# Recognition of a DUF469 domain-containing protein by a minibinder

The starting design is a 73-residue minibinder with three helices and an N-terminal loop, set against a DUF469 domain-containing protein from Maricaulis sp.

Target: MARRSSPFRLELSYERIKKFKRGFFRRWKQIAELPVAEIRRIDVEVVDALKYDSVFLAFTGSERTIRVEEDDEGFDALAAWMDGQYDLLDPEWRETVDAYICANPLKGMFATLWLDEGTEV

Starting design: NPPEGQPLTPEDFVEALRRTLDEAIEKGDTRERVRELAAALIVAILLAEGKITEDQQLAVYNIVDAILKALEQ

Modelled complex:
Amino acid sequence: MARRSSPFRLELSYERIKKFKRGFFRRWKQIAELPVAEIRRIDVEVVDALKYDSVFLAFTGSERTIRVEEDDEGFDALAAWMDGQYDLLDPEWRETVDAYICANPLKGMFATLWLDEGTEV
Amino acid sequence: NPPEGQPLTPEDFVEALRRTLDEAIEKGDTRERVRELAAALIVAILLAEGKITEDQQLAVYNIVDAILKALEQ
């Protein structure tokens, strides 16, 4: 059967993270955006469902969060931008995630990668 | 020192699985992936409610997965 493709596409433009969903006739509809200046924290989340795992980044601003999955189009570019933009608390977060997945089936993991000074959650 | 990854609490893992399953359905993911996420979610709920132990997770997962697979007929 045809391999699924993510209906979500991620873009960083005009100092905003944007999330699009595929609409009718292969057109993209913007469903979310988050100004980069609004971002207060970045978290990585792992959901291990035995045969499949899902890795998410969550960019949290003052009133909203954009949650993106590793399989979304544009994820690698957004993650690379994040790695260059912020002094991450775990710069090797990809390796940390991979190690956790290998060790912990049917469990989840959460780590904060960056937190703006004075921000509490 | 970088922060270490933290295990999700049982309730947070249930919530994360619920969100992940919803997104997989929205994405049009394969029936197999949706089924596996659903089975994992049921197991996570049972574990969080204290109805099963960690030792029982894999056995319960396999039973739930088999039931869900049979229902796909």

The binder's loop forms backbone hydrogen bonds with target G108 and F110. Helix 1 lies across target V47, F56 and R67, while helices 2 and 3 meet the target loop from A49 to Y52. All structures and binding outcomes here are model predictions, not assay measurements.

Each variant is compared with the parent sequence, the best design so far, and replaces it only if predicted to be advantageous.

## A16H+L17I

In helix 1, A16 grazes target E45 and V47, and L17 rests on V47. The variant is predicted to be damaging. It cannot be placed reliably, perhaps because imidazole or a β-branched side chain crowds this surface.

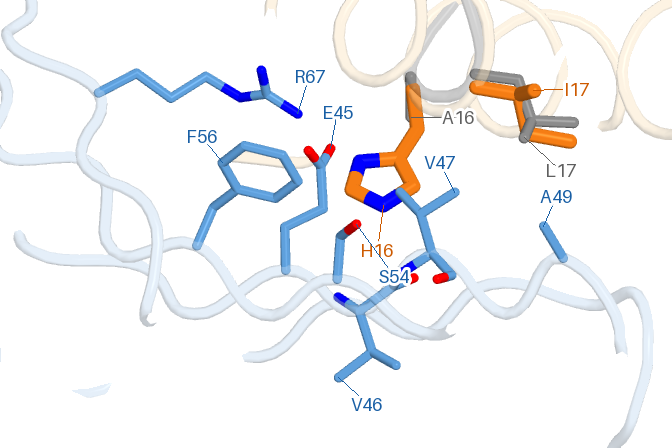
A16H+L17I on the parent's pose near target E45 and V47, with old side chains gray, new ones orange and target residues blue. Here and below, any dashes link polar atoms that lie close in one sampled model; a bond that most other predictions lack is treated as absent in the text.

## R19D

R19 forms a salt bridge with target E45 but lies near the like-charged target R67. Charge reversal is predicted to be tolerated. D19 finds no lasting partner, so the lost attraction and relieved repulsion may cancel.

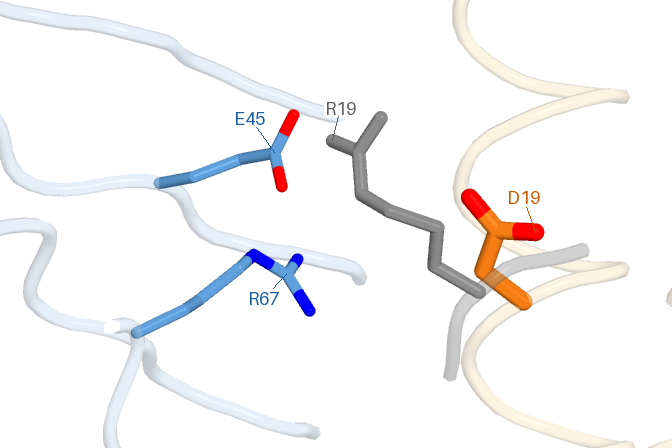
R19D beside target E45 and R67.

## Q6M+R19Q

Q6 hydrogen-bonds to target F110 through the backbone, and R19 pairs with target E45. These edits are predicted to be neutral. M6 keeps the bond, which needs no particular side chain, and Q19 brushes target R67. Binder R33 loses its salt bridge to target E69.

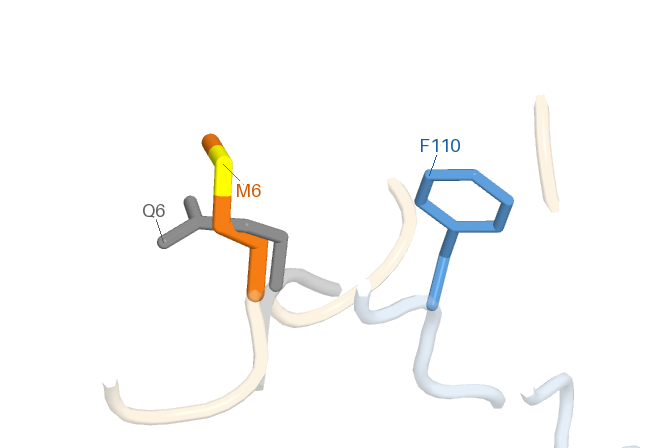
Q6M beside target F110.

## L8F+K27E

L8 lies against target G108, M109 and F110, with a backbone bond to G108. K27 touches target P7 and F8 and pairs with E69 and D72, close to the positive R4. The combination is predicted to be damaging. Its pose is uncertain, and neither edit can be singled out.

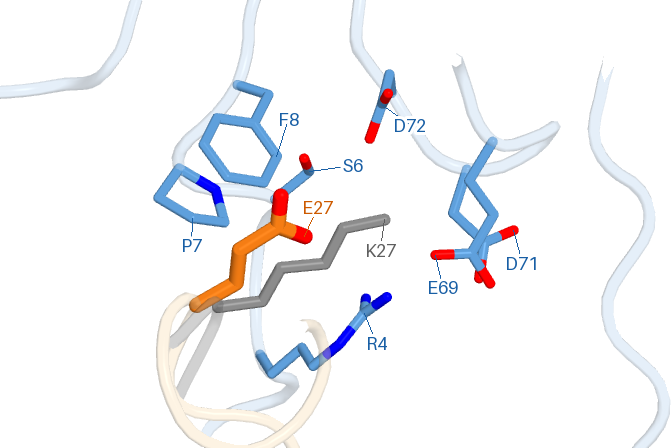
K27E on the parent's pose, near target R4, E69 and D72.

## P7V+G28D

Binder P7 skims target Y100, G108 and M109, while G28 has no steady partner. The prediction is that this pair is damaging. No dependable pose emerges; losing proline's rigidity or glycine's freedom may disturb the loops.

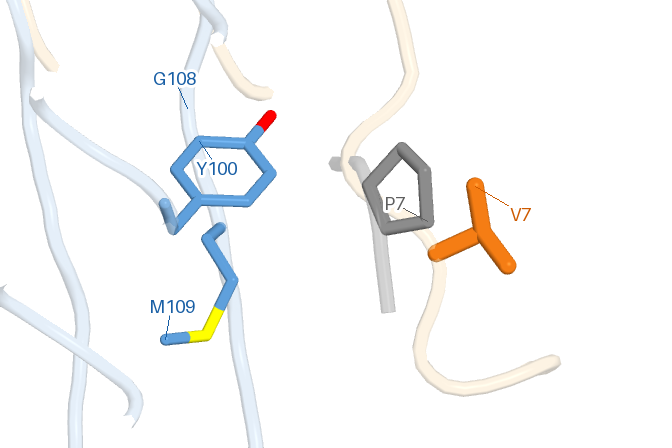
P7V on the parent's pose, near target Y100, G108 and M109.

## F13L+E32W

F13 sits against target V47 and L106 to G108, whereas E32 makes no persistent contact. This variant is predicted to be damaging. With its placement unresolved, the contacts offer no explanation.

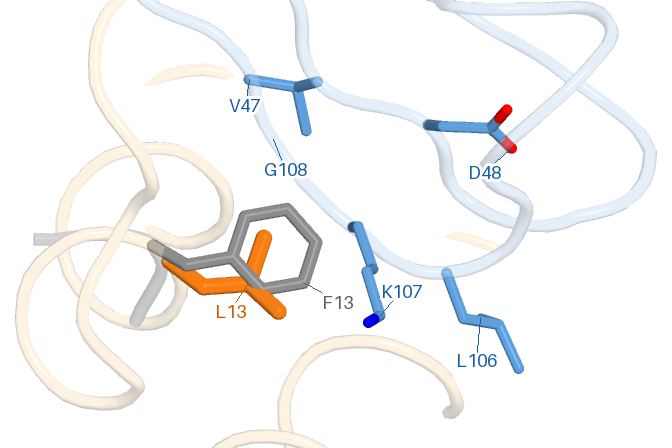
F13L on the parent's pose, near target V47 and L106 to G108.

## L8M+R33F

L8 adjoins target G108 to F110. R33, in helix 2, touches target Y52 and pairs with E69 near R4. Together the edits are predicted to be damaging. The complex is poorly defined, and phenylalanine's inability to form a salt bridge is one possible cause.

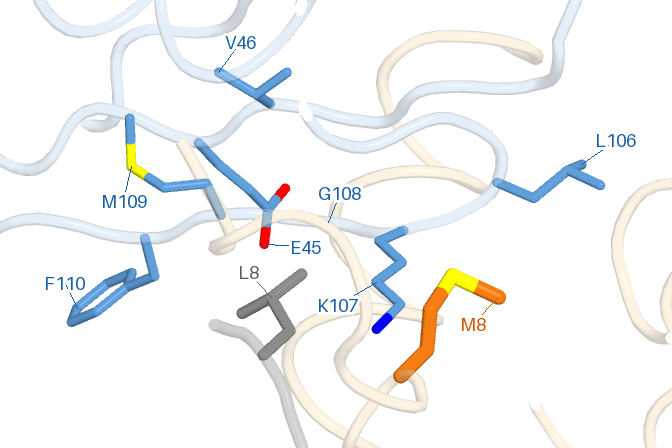
L8M on the parent's pose, near target G108 to F110.

## P3L

P3 only grazes target L89 and D90. Leucine is predicted to be advantageous and enters the parent sequence. L3 settles against D90, probably helped by its longer reach and a backbone NH that proline lacks.

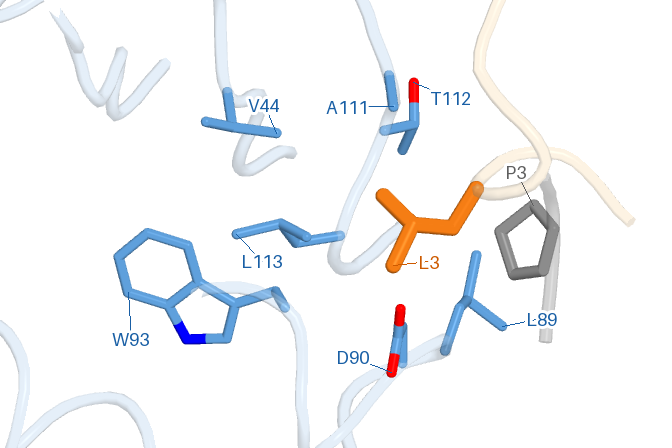
P3L beside target L89 and D90.

## N1R+L8Y

N1 has no regular partner, and L8 contacts target G108 and M109. The pair is predicted to be advantageous and is carried forward. R1 brushes target L89 and D90. Y8 keeps the backbone bond to G108, adds contact with target F110 and hydrogen-bonds to target E45. Binder L3 gains a backbone bond to target D90 and touches T96. Tyrosine's hydroxyl plausibly helps, although R1 may share the credit.

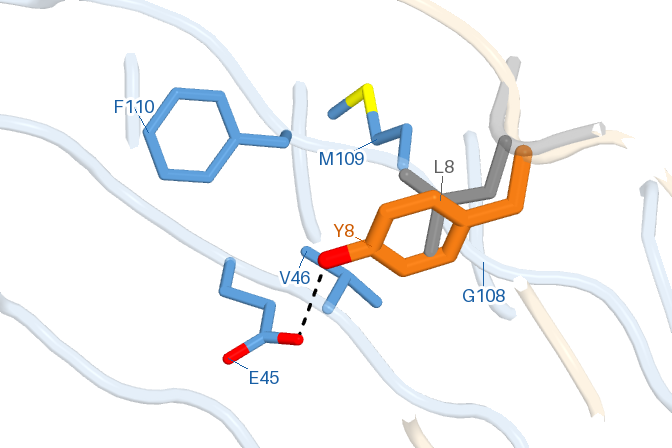
L8Y beside target E45 and G108 to F110.

## R33Y+Y61R

R33 now touches target R4 and pairs with D71, while Y61 in helix 3 lies on target L50 and K51. The exchange is predicted to be severely damaging. No trustworthy pose remains. Removing a salt bridge or bringing a positive charge near K51 could be responsible.

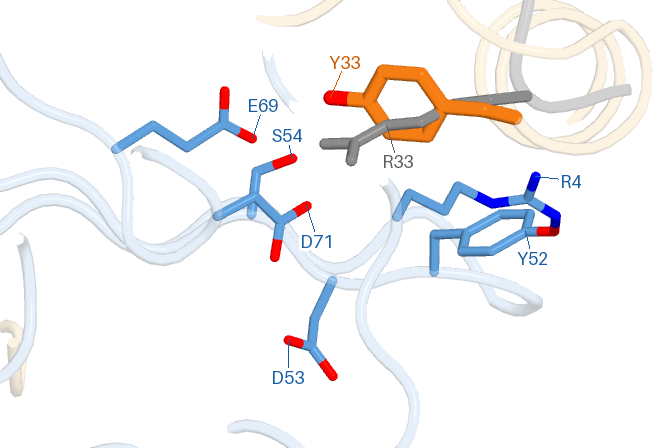
R33Y on the parent's pose, near target R4, Y52 and D71.

## Y8V

Y8 spans target E45 and G108 to F110. Valine alone is predicted to be highly damaging. The binder loses its defined placement, presumably because a short aliphatic side chain can neither cover this patch nor hydrogen-bond to E45.

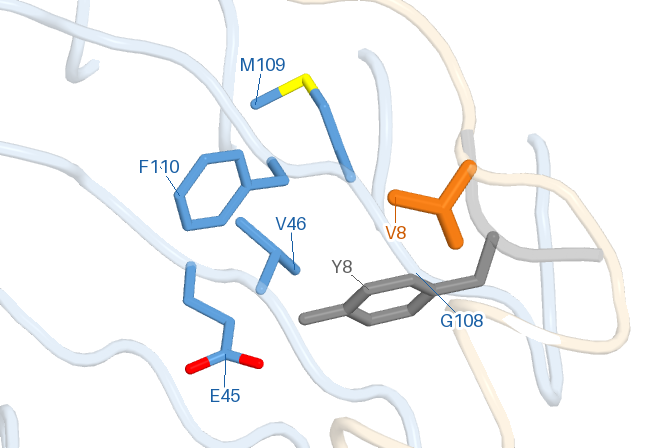
Y8V with target E45 and G108 to F110.

## P7L+Q57R

Binder P7 lightly contacts target G108 and M109, and Q57 leans on target L106. The variant is predicted to be severely damaging. Its pose is unreliable. Both variants lacking this proline fare poorly, suggesting a role in shaping the loop, but each carries a second edit.

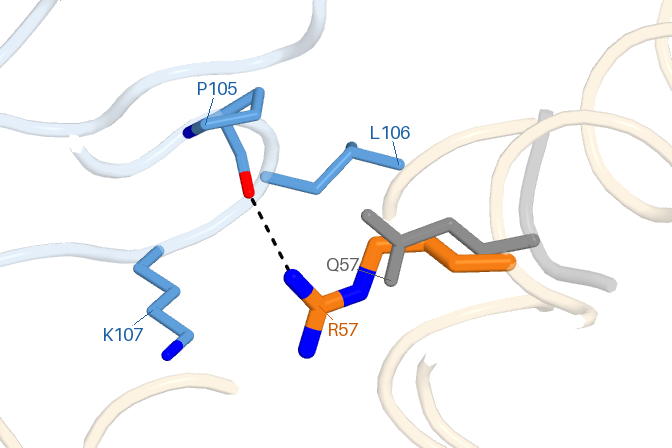
Q57R with target P105, L106 and K107.

## F13K

F13 presents a nonpolar ring to target V47 and L106 to G108. Lysine is predicted to be highly advantageous and joins the parent sequence. K13 forms a salt bridge with target D48 and a hydrogen bond to the L106 backbone, so this site apparently rewards an amine on a long tether. Binder L17 gains contact with target V47 and A49, and T20 with F56, although binder K27 and R33 each lose a salt bridge.

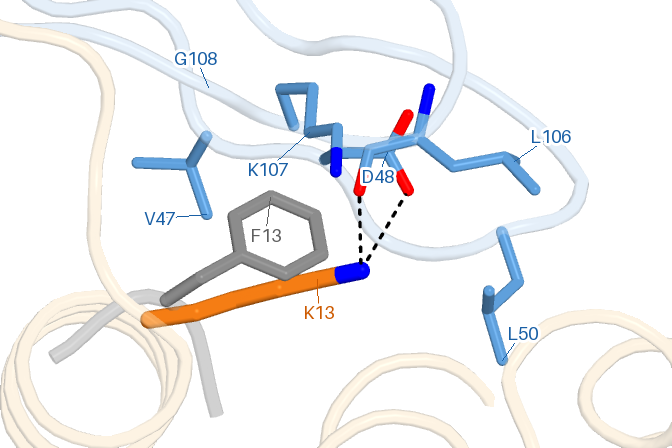
F13K beside target V47, D48 and L106.

## R33E

R33 now hydrogen-bonds to target Y52 and pairs with E69, despite the nearby positive R4. Reversing its charge is predicted to be severely damaging. E33 pairs with R4 but gives up Y52 and E69, and binder D29 loses contact with target P7 and F8. The acidic neighborhood seems to matter more than R4, consistent with the aromatic replacements.

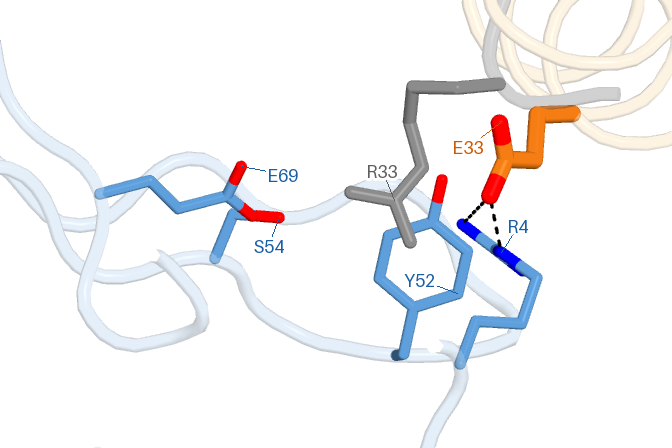
R33E among target R4, Y52, S54 and E69.

## P2Q

P2 makes glancing contact with target D90. Glutamine is predicted to be tolerated. Q2 merely skims D90 and target T96, suggesting a peripheral position.

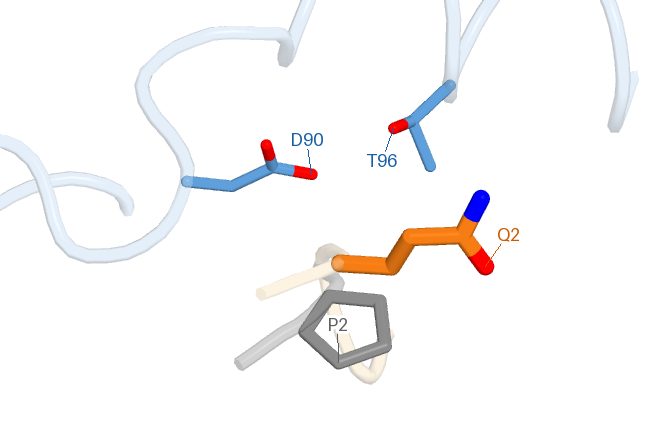
P2Q beside target D90 and T96.

## G5I+K27E

G5 grazes target M109 to A111, and K27, now without a salt bridge, rests on target F8 and I31. The pair is predicted to be advantageous and is adopted. I5 supplies nonpolar surface to target Y100 and M109, while E27 keeps its neighbors and pairs with target K19. Either could drive the gain. K27E also appeared in a damaging variant, but with a different companion edit and while K27 still had acidic partners.

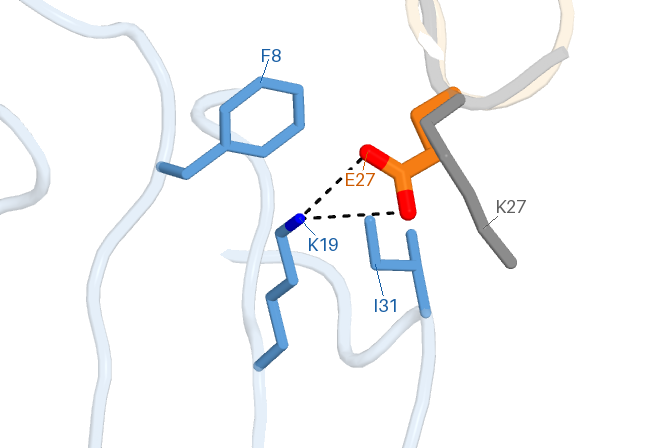
K27E beside target F8, K19 and I31.

## Q6L+G28V

Q6 lies against target F110 and bonds to its backbone, while G28 brushes target K21. These edits are predicted to be highly damaging. L6 preserves the F110 contacts and V28 reaches target F24, but binder E27 loses target K19 and I31, and K13 loses close packing with target D48. Since position 6 accepted methionine, strain from valine in the loop is the likelier, though unproven, cause.

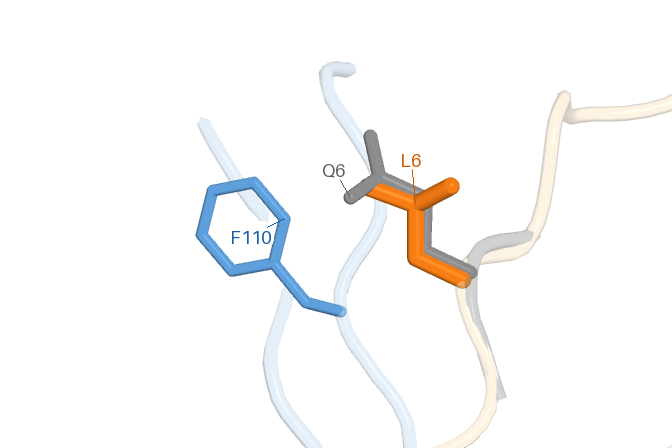
Q6L beside target F110.

## What the target favors

The best design carries N1R+P3L+G5I+L8Y+F13K+K27E. It is predicted to bind far better than the start, with a confidently modelled interface.

Final design: RPLEIQPYTPEDKVEALRRTLDEAIEEGDTRERVRELAAALIVAILLAEGKITEDQQLAVYNIVDAILKALEQ

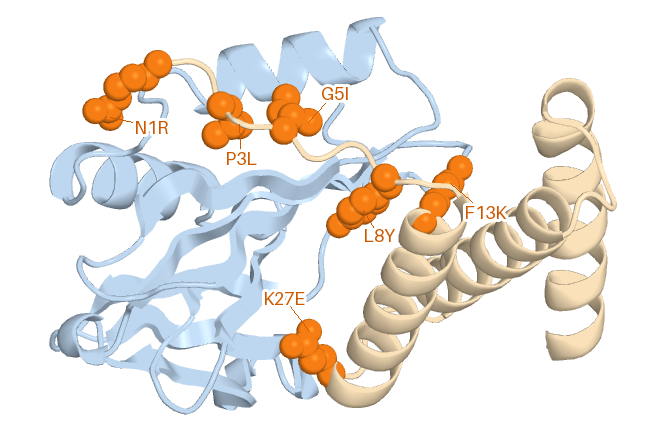
The final complex, with the target pale blue, the binder pale orange and changed side chains as orange spheres.

Along the binder's N-terminal loop, the predictions favor leucine at 3, against target D90, T96, A111 and L113, and tyrosine at 8, which combines aromatic packing with a hydrogen bond to target E45. Backbone bonds to target D90, G108 and F110 hold this loop in place. Further along, they favor lysine at 13 for target D48 and the L106 backbone, and arginine at 33 for target Y52, S54 and E69.

Arginine at 1, which finally pairs with target D87, nonpolar isoleucine at 5 and glutamate at 27 also suit the modelled interface, though each arrived with another edit. Binder A16, L17 and Y61 provide nonpolar contact with target V47, A49 and L50, while positions 2 and 19 appear permissive.

The predictions most clearly disfavor a small side chain such as valine at 8 and an acid at 33. On the weaker evidence of paired edits, they also discourage replacing binder P7 or G28, altering A16 and L17 together, or placing arginine at 57 or 61.